# A minibinder on the helix and loop of a CBS domain protein

The surface this binder covers is a short, charged helix and the loop leading into it, near the C-terminal end of the target, a CBS domain-containing protein from Actinomycetes. The 92-residue minibinder meets it mainly with its second and fourth helices and the loop before helix 2. All structures and effects on binding described here come from a predictive model, not from laboratory tests.

Target sequence: MSAAAPTVAEVMLRRPTRHTADITVGAARAALEESPKFHLLLLVHDGVLVGTLDDGDLAAHADEASPARDLASRDGRTVGPAAPADPVRQDMRTTGIRRLAVVDEGMRLLGLLCLTASGSGFCTDDGVDEMRRARRSD

Starting binder: SLIERVRALVSSDRPLSQEDIVDDLFQIVLRYYRREVAEAGDAAGRRVYRAIEEAAREVKKRLGLSEENYRLFMKIVRRFARREAARRRRRR

Computed backbone of the complex, before any changes:
Amino acid sequence: MSAAAPTVAEVMLRRPTRHTADITVGAARAALEESPKFHLLLLVHDGVLVGTLDDGDLAAHADEASPARDLASRDGRTVGPAAPADPVRQDMRTTGIRRLAVVDEGMRLLGLLCLTASGSGFCTDDGVDEMRRARRSD
Amino acid sequence: SLIERVRALVSSDRPLSQEDIVDDLFQIVLRYYRREVAEAGDAAGRRVYRAIEEAAREVKKRLGLSEENYRLFMKIVRRFARREAARRRRRR
Repeated sequence: MSAAAPTVAEVMLRRPTRHTADITVGAARAALEESPKFHLLLLVHDGVLVGTLDDGDLAAHADEASPARDLASRDGRTVGPAAPADPVRQDMRTTGIRRLAVVDEGMRLLGLLCLTASGSGFCTDDGVDEMRRARRSD
Repeated sequence: SLIERVRALVSSDRPLSQEDIVDDLFQIVLRYYRREVAEAGDAAGRRVYRAIEEAAREVKKRLGLSEENYRLFMKIVRRFARREAARRRRRR
């Protein structure tokens, strides 16, 4: 009768930036400084999400040459692709979480759920791509 | 109307930076533009552009978007509209 509510898979970014699992603390900090809109770095090995890093994780006092993976966490930063998107959106608004890695049961990275700043919806690959293109110098 | 579509954004209680406002508004505008042109074709382009300009001015007034970021937003919209028009001319 009515259309089913969208799932996380239907609203996620499908081409999130990924980082190698052996990234250093210094490189991870630089990545977040260069692209503040990331909010969350995704550490991936052979397609599997092995860790995530946010500003808080990288604020710890650590040698910049040391592995950033030692500071990384997956706890509370993942969601399954089949979950209904709107309850997840509401939880993200309530908890202040702007990004969730979308993973399958084997922790393979499928995408990135990206809450808009207003919290009213999610960023799409098309919208992100068009904004990036439009900001480019001619 | 596009004003109705931006209602959630302008009614937000959350603190929004200038960049946040531009990015969120563009997501709304992109969907609006594509829907309007899909229904009415390229002939709607001037009307749709004017509607976007009006909505952006309302967002500027209601959320305090700076003049600099308003102009940036409209530049992004113009570039997007040109790319969309070129893409439609190539499609079969």

Each trial makes its swaps in the running best, which begins as the starting binder. Swapped residues always belong to the binder, and the residues they touch belong to the target.

## Facing the target's loop and helix

Problem: Trial 1 swaps L to H at position 16 and I to E at position 76. L16, in the binder's loop, rests on A117 and S118, while I76, in helix 4, lies against M131 and A134. What is the expected effect on binding?

Solution: It is expected to fall sharply, and the model finds no reliable placement for the binder. Both swaps put polar groups where hydrocarbon meets the target, so either could be responsible.

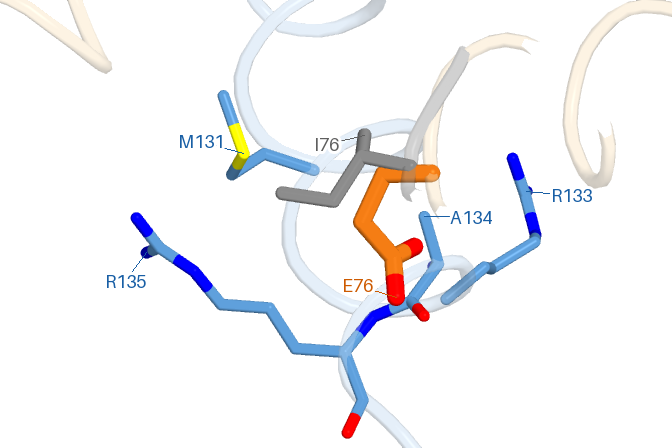
I to E at position 76, laid onto the earlier pose near target M131 and A134, with the old side chain gray, the new one orange and target residues blue. These views use one predicted model apiece and draw its polar contacts as dashes; the text counts only contacts that most of the models share.

Problem: Trial 2 swaps D to E at position 23 and F to L at position 26, both in helix 2. D23 forms salt bridges with K37 and R135, and F26 presses on E130 and M131. How would binding shift?

Solution: It would probably strengthen greatly, and this becomes the running best. E23 keeps both salt bridges and also lies against M131, while L26 stays on M131 but leaves E130. The longer acid and smaller hydrophobe may fit around the methionine better, though their contributions cannot be separated.

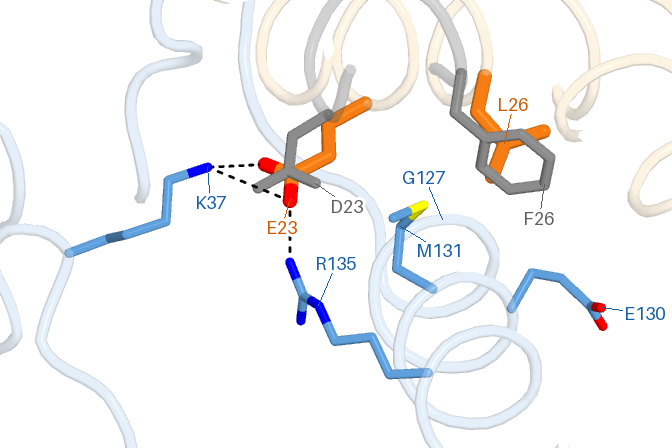
D to E at position 23 and F to L at position 26, with target K37, E130, M131 and R135.

Problem: Trial 3 swaps E to D at position 19 and D to N at position 24, in helix 2. E19 pairs with R135. D24 touches T116 and hydrogen-bonds to the backbone of A117 and S118 and to the S118 side chain. True or false: these swaps favor binding.

Solution: False; predicted binding is far weaker, with no dependable pose. Asparagine replaces an accepting oxygen with a donor group, which may disrupt the hydrogen bonds to the target's loop. The shorter D19 may also contribute.

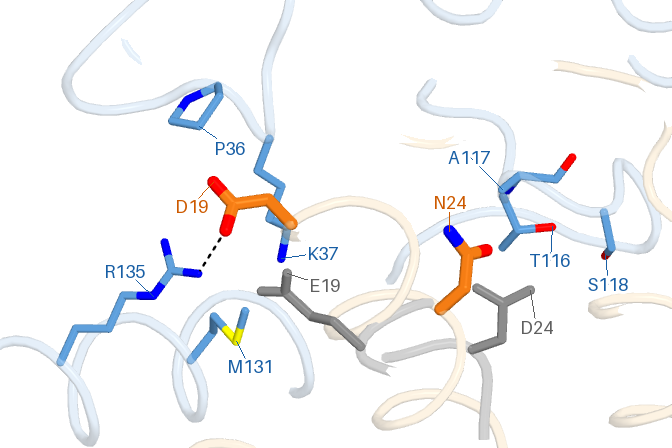
D to N at position 24 and E to D at position 19, with target T116, A117, S118 and R135.

Problem: Trial 4 swaps L to F at position 16 and L to I at position 30. L16 sits on A117 and S118, and L30, in helix 2, on D126 and E130. What effect is expected?

Solution: A large loss of binding is expected. F16 retains only S118, while I30 keeps both partners. Binder D24 also slips off T116, so the bulky ring may unsettle the fit along the target's loop.

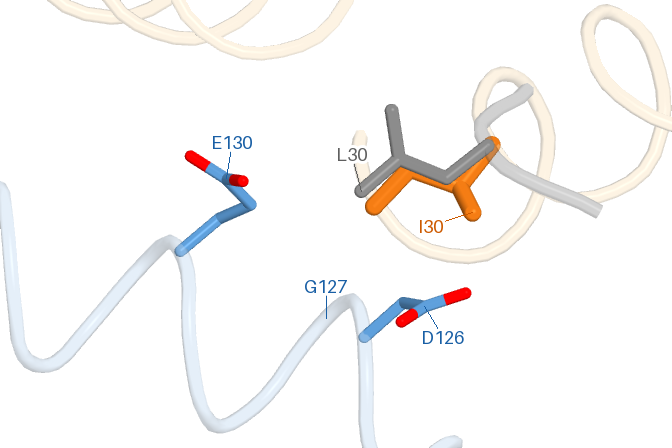
L to I at position 30, with target D126, G127 and E130.

Problem: Trial 5 swaps E to Y at position 19 and V to A at position 22. E19 has its salt bridge to R135, and V22, in helix 2, only grazes M131. Which way would binding move?

Solution: It would likely weaken greatly, and the complex is no longer predicted with confidence. An awkward ring or reduced cover for the target's M131 could be the cause, but these modest contacts do not explain so large a loss.

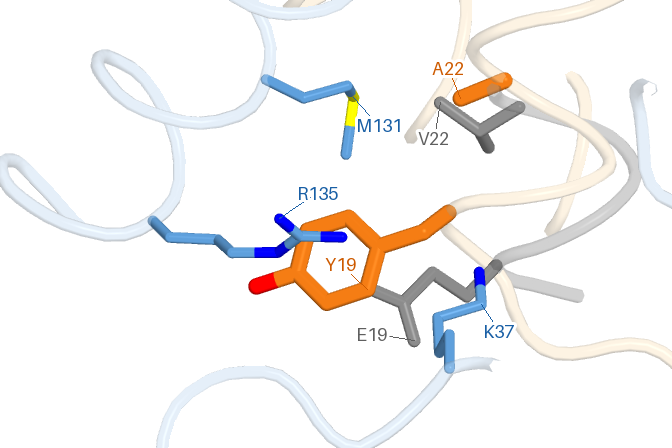
E to Y at position 19 and V to A at position 22, laid onto the earlier pose near target M131 and R135.

Problem: Trial 6 swaps L to N at position 16 and I to V at position 76. L16 covers A117 and S118, and I76 now meets E130 and A134. True or false: binding benefits.

Solution: False; the model predicts a steep decline and cannot settle on a pose. Asparagine is polar and valine is smaller, so both probably give up nonpolar contact.

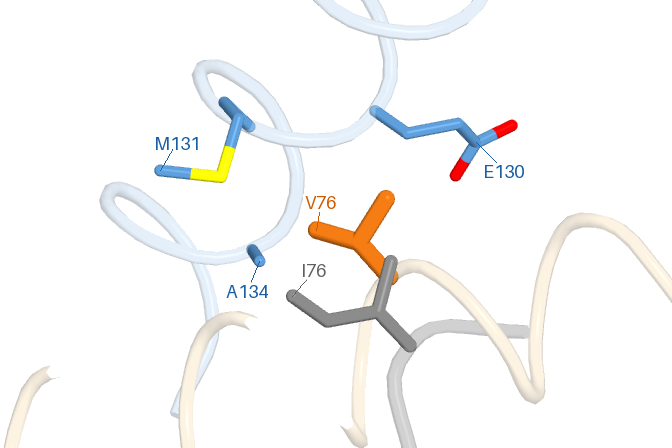
I to V at position 76, with target E130, M131 and A134.

## Along the target's charged helix

Problem: Trial 7 swaps E to L at position 19 and R to Q at position 83. E19 pairs with R135. R83, in helix 4, forms a salt bridge with E130 and lies against the like-charged R133. What should happen to binding?

Solution: It is expected to diminish greatly. L19 only brushes M131 and R135, and Q83 hardly reaches E130 or R133. Both salt bridges vanish, and the one to E130 may have helped hold helix 4 in place.

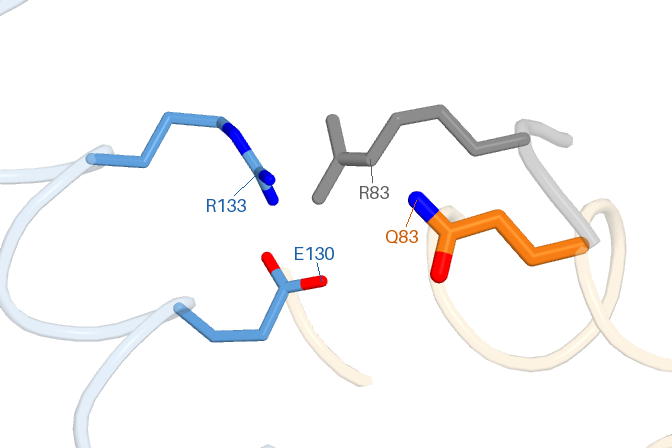
R to Q at position 83, with target E130 and R133.

Problem: Trial 8 swaps L to A at position 30 and F to L at position 80, the latter in helix 4. Both old side chains lie against D126 and E130. How would binding respond?

Solution: It would probably be much weaker, and no trustworthy pose emerges. Even acidic residues offer carbon surfaces to pack against, and shrinking both side chains likely leaves a gap there.

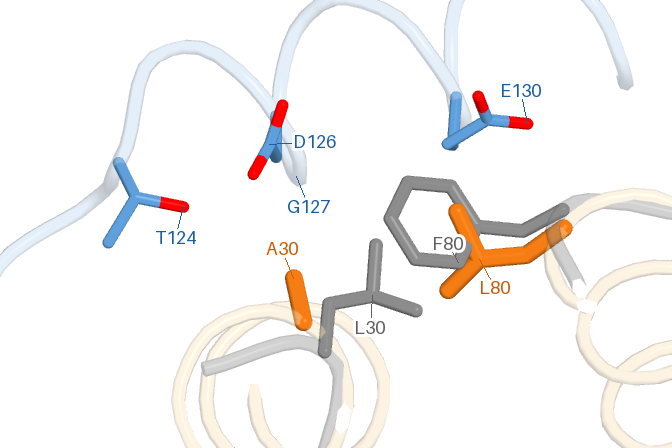
L to A at position 30 and F to L at position 80, laid onto the earlier pose near target D126 and E130.

Problem: Trial 9 swaps L to I at position 30 and I to Y at position 76. L30 contacts D126 and E130, and I76 contacts E130 and A134. True or false: the pair helps binding.

Solution: False; predicted binding drops a long way. I30 loses D126, and Y76 settles on M131 and A134. Isoleucine branches close to the backbone and may suit position 30 poorly, or the tyrosine may crowd the target's helix.

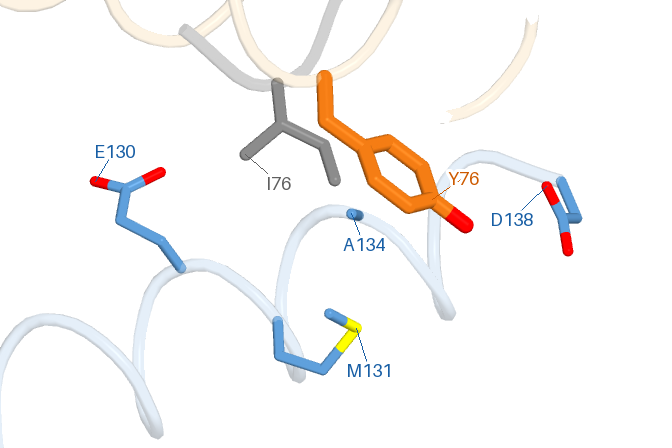
I to Y at position 76, with target E130, M131 and A134.

Problem: Trial 10 swaps L to V at position 26 and R to E at position 34, in helix 2. L26 rests on M131, and R34 makes a salt bridge with D126. What is the expected result?

Solution: Binding is expected to diminish. V26 still touches M131, but E34 places a negative charge beside D126. Repulsion is a plausible reason, though the shorter valine may share the blame.

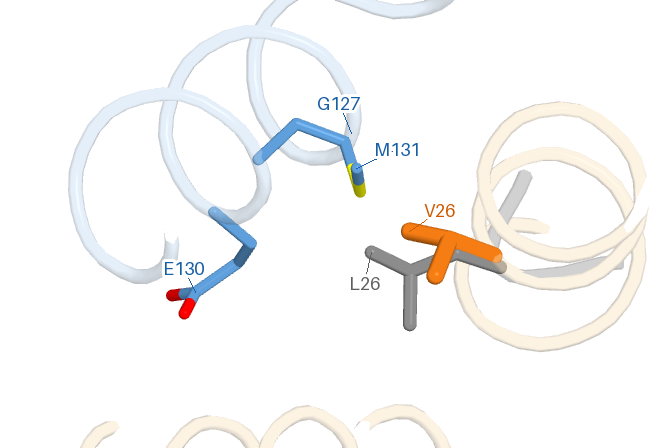
L to V at position 26, with target G127, E130 and M131.

## Around the target's loop and neighboring side chains

Problem: Trial 11 swaps L to E at position 9 and D to L at position 20. L9, in helix 1, skims S118 and S120. D20, in helix 2, pairs with K37 and touches A117. How would binding change?

Solution: It would likely weaken severely, with no convincing placement of the binder. Leucine cannot form the salt bridge to K37, and a charge at position 9 may disturb the binder's own packing.

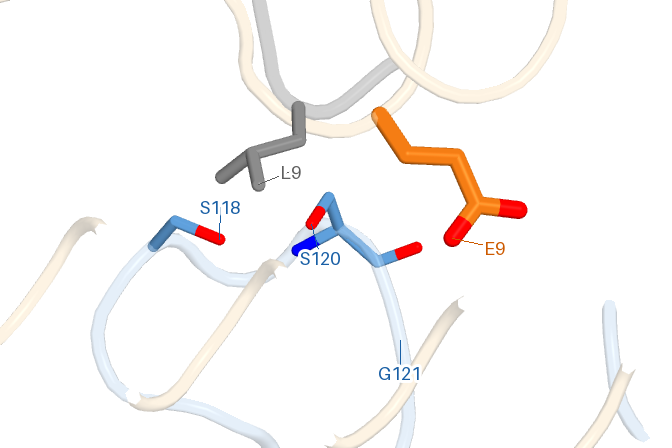
L to E at position 9, with target S118, S120 and G121.

Problem: Trial 12 swaps Q to H at position 27 and I to L at position 76. Q27, in helix 2, lies on C123 and G127 and hydrogen-bonds to the backbone and side chain of T124. I76 touches E130 and A134. True or false: these swaps favor binding.

Solution: True, by prediction, and this is the new running best. H27 preserves the hydrogen bonds and extends its packing to T116, T124 and V128, while L76 keeps only A134. The polar ring probably fills the junction of the target's loop and helix better, although the histidine is not tested alone.

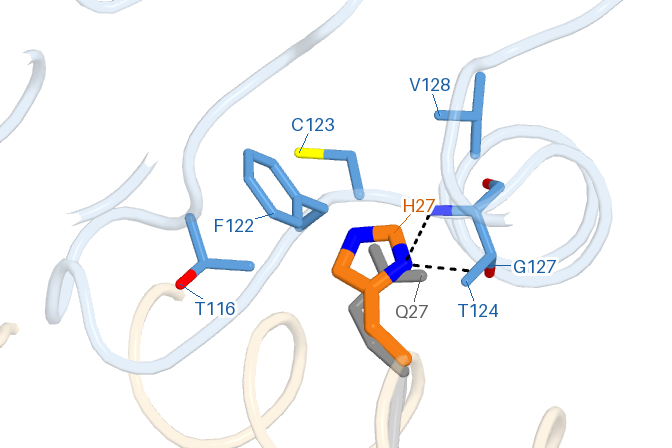
Q to H at position 27, with target T116, C123, T124, G127 and V128.

Problem: Trial 13 swaps R to W at position 5 and E to R at position 19. R5, in helix 1, has no lasting target contact. E19 now touches M131 as well as pairing with R135. What effect is expected?

Solution: Essentially none is expected, so the running best stays. W5 makes no steady contact either, and R19 still lies on M131 despite the like charge of nearby R135. The salt bridge from position 19 therefore seems dispensable.

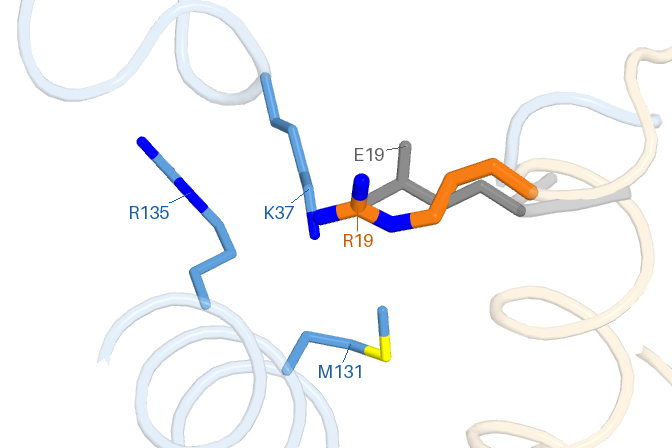
E to R at position 19, with target K37, M131 and R135.

Problem: Trial 14 swaps R to K at position 31 and R to Q at position 34. R31, in helix 2, lightly touches V11, F122, C123 and T124. R34 lies against D126 in a salt bridge. How would binding shift?

Solution: It would probably stay about level, and neither swap is kept. K31 just brushes V11, and Q34 just brushes D126. Losing this salt bridge appears tolerable, which suggests that the loss in trial 10 comes from repulsion or the valine.

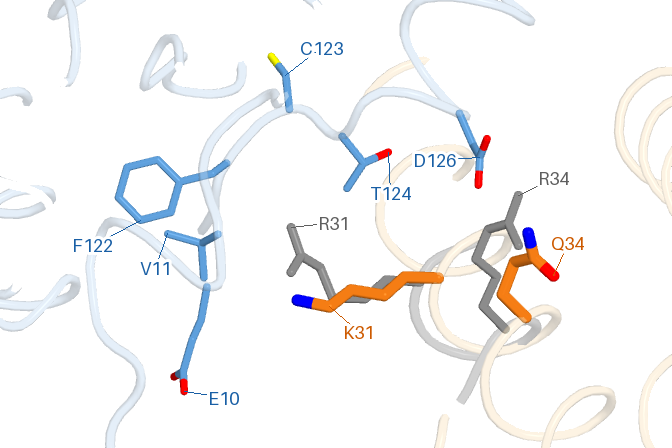
R to K at position 31 and R to Q at position 34, with target V11, F122 and D126.

Problem: Trial 15 swaps L to Q at position 16 and E to Y at position 19. L16 lies on A117 and S118, while E19 contacts M131 and pairs with R135. True or false: binding improves.

Solution: False; it is predicted to weaken. Q16 loses A117, Y19 keeps only M131, and binder R14 lets go of A117 and S118. Since position 19 tolerates a charge reversal, a looser hold on the target's loop seems the likelier cause, though tyrosine's shape may matter too.

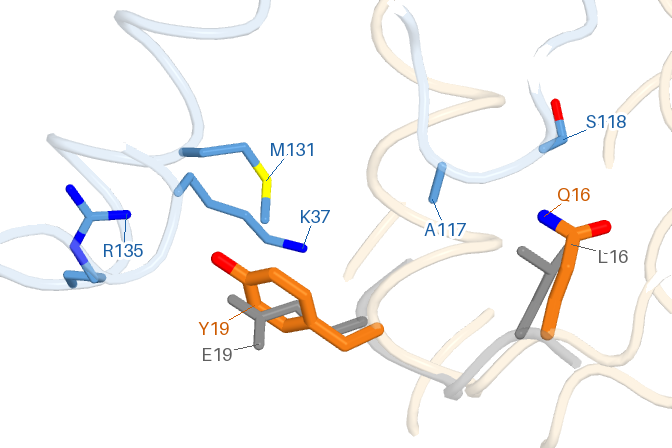
E to Y at position 19 and L to Q at position 16, with target A117, S118, M131 and R135.

Problem: Trial 16 swaps R to V at position 14 and E to I at position 19. R14, in the binder's loop, touches S118 and hydrogen-bonds to the backbone of R93 and A117, but sits near R93's positive charge. E19 meets M131 and R135. What is the expected effect?

Solution: Binding is expected to improve, making this the running best. V14 only grazes R93, A117 and S118, and I19 only grazes M131. These light contacts do not explain the gain, but relief of repulsion from R93 might.

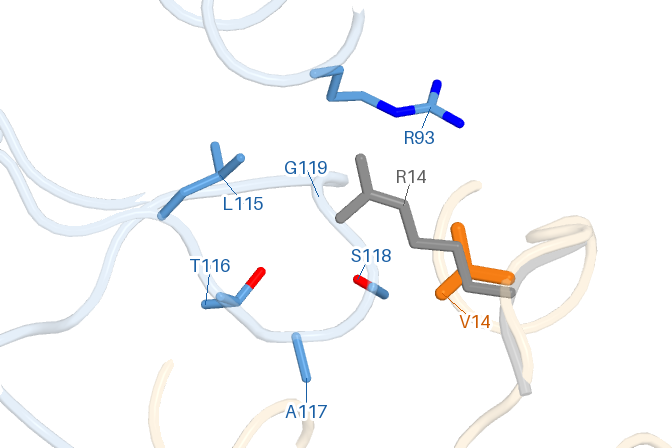
R to V at position 14, with target R93, T116, A117 and S118.

## The whole interface

The best design overall comes from trial 16 and carries the swaps of trials 2, 12 and 16: V14, I19, E23, L26, H27 and L76. Its interface is modelled with confidence, and it is predicted to bind far better than the starting binder.

Final binder: SLIERVRALVSSDVPLSQIDIVEDLLHIVLRYYRREVAEAGDAAGRRVYRAIEEAAREVKKRLGLSEENYRLFMKLVRRFARREAARRRRRR

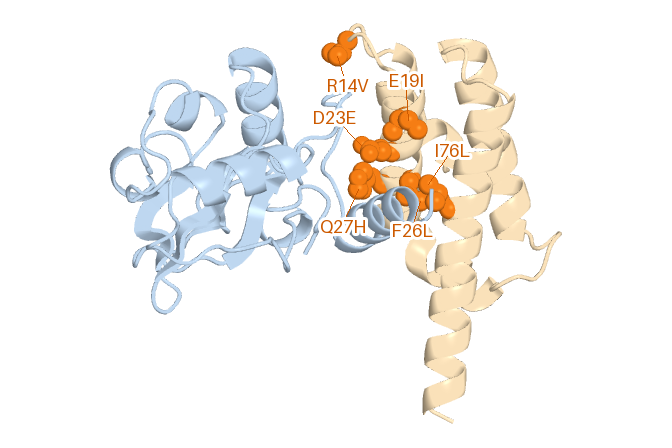
The final complex, with the target pale blue, the binder pale orange and side chains that differ from the start as orange spheres.

Because every swap comes paired with another, preferences at single positions are inferences. Along the target's loop, the predictions favor leucine at binder position 16, aspartate at 20 beside A117, and aspartate at 24 to hydrogen-bond with T116, A117 and S118. Histidine at 27 suits the junction around target T124.

Along the target's helix, they favor glutamate at binder position 23 to reach M131 and R135, and leucine at 26 against G127 and M131. Leucine at 30 and phenylalanine at 80 cover the acidic patch of target D126 and E130, and arginine at 83 pairs with E130. Position 76 does best with a medium-sized aliphatic side chain, while the salt bridges from positions 19 and 34 appear optional.

The predictions argue against polar or aromatic replacements at binder position 16, removing the acids at 20 or 24, and shrinking 30 and 80 together. They also discourage like charges across the interface at two places: an acid at 34 facing target D126, and possibly arginine at 14 facing target R93.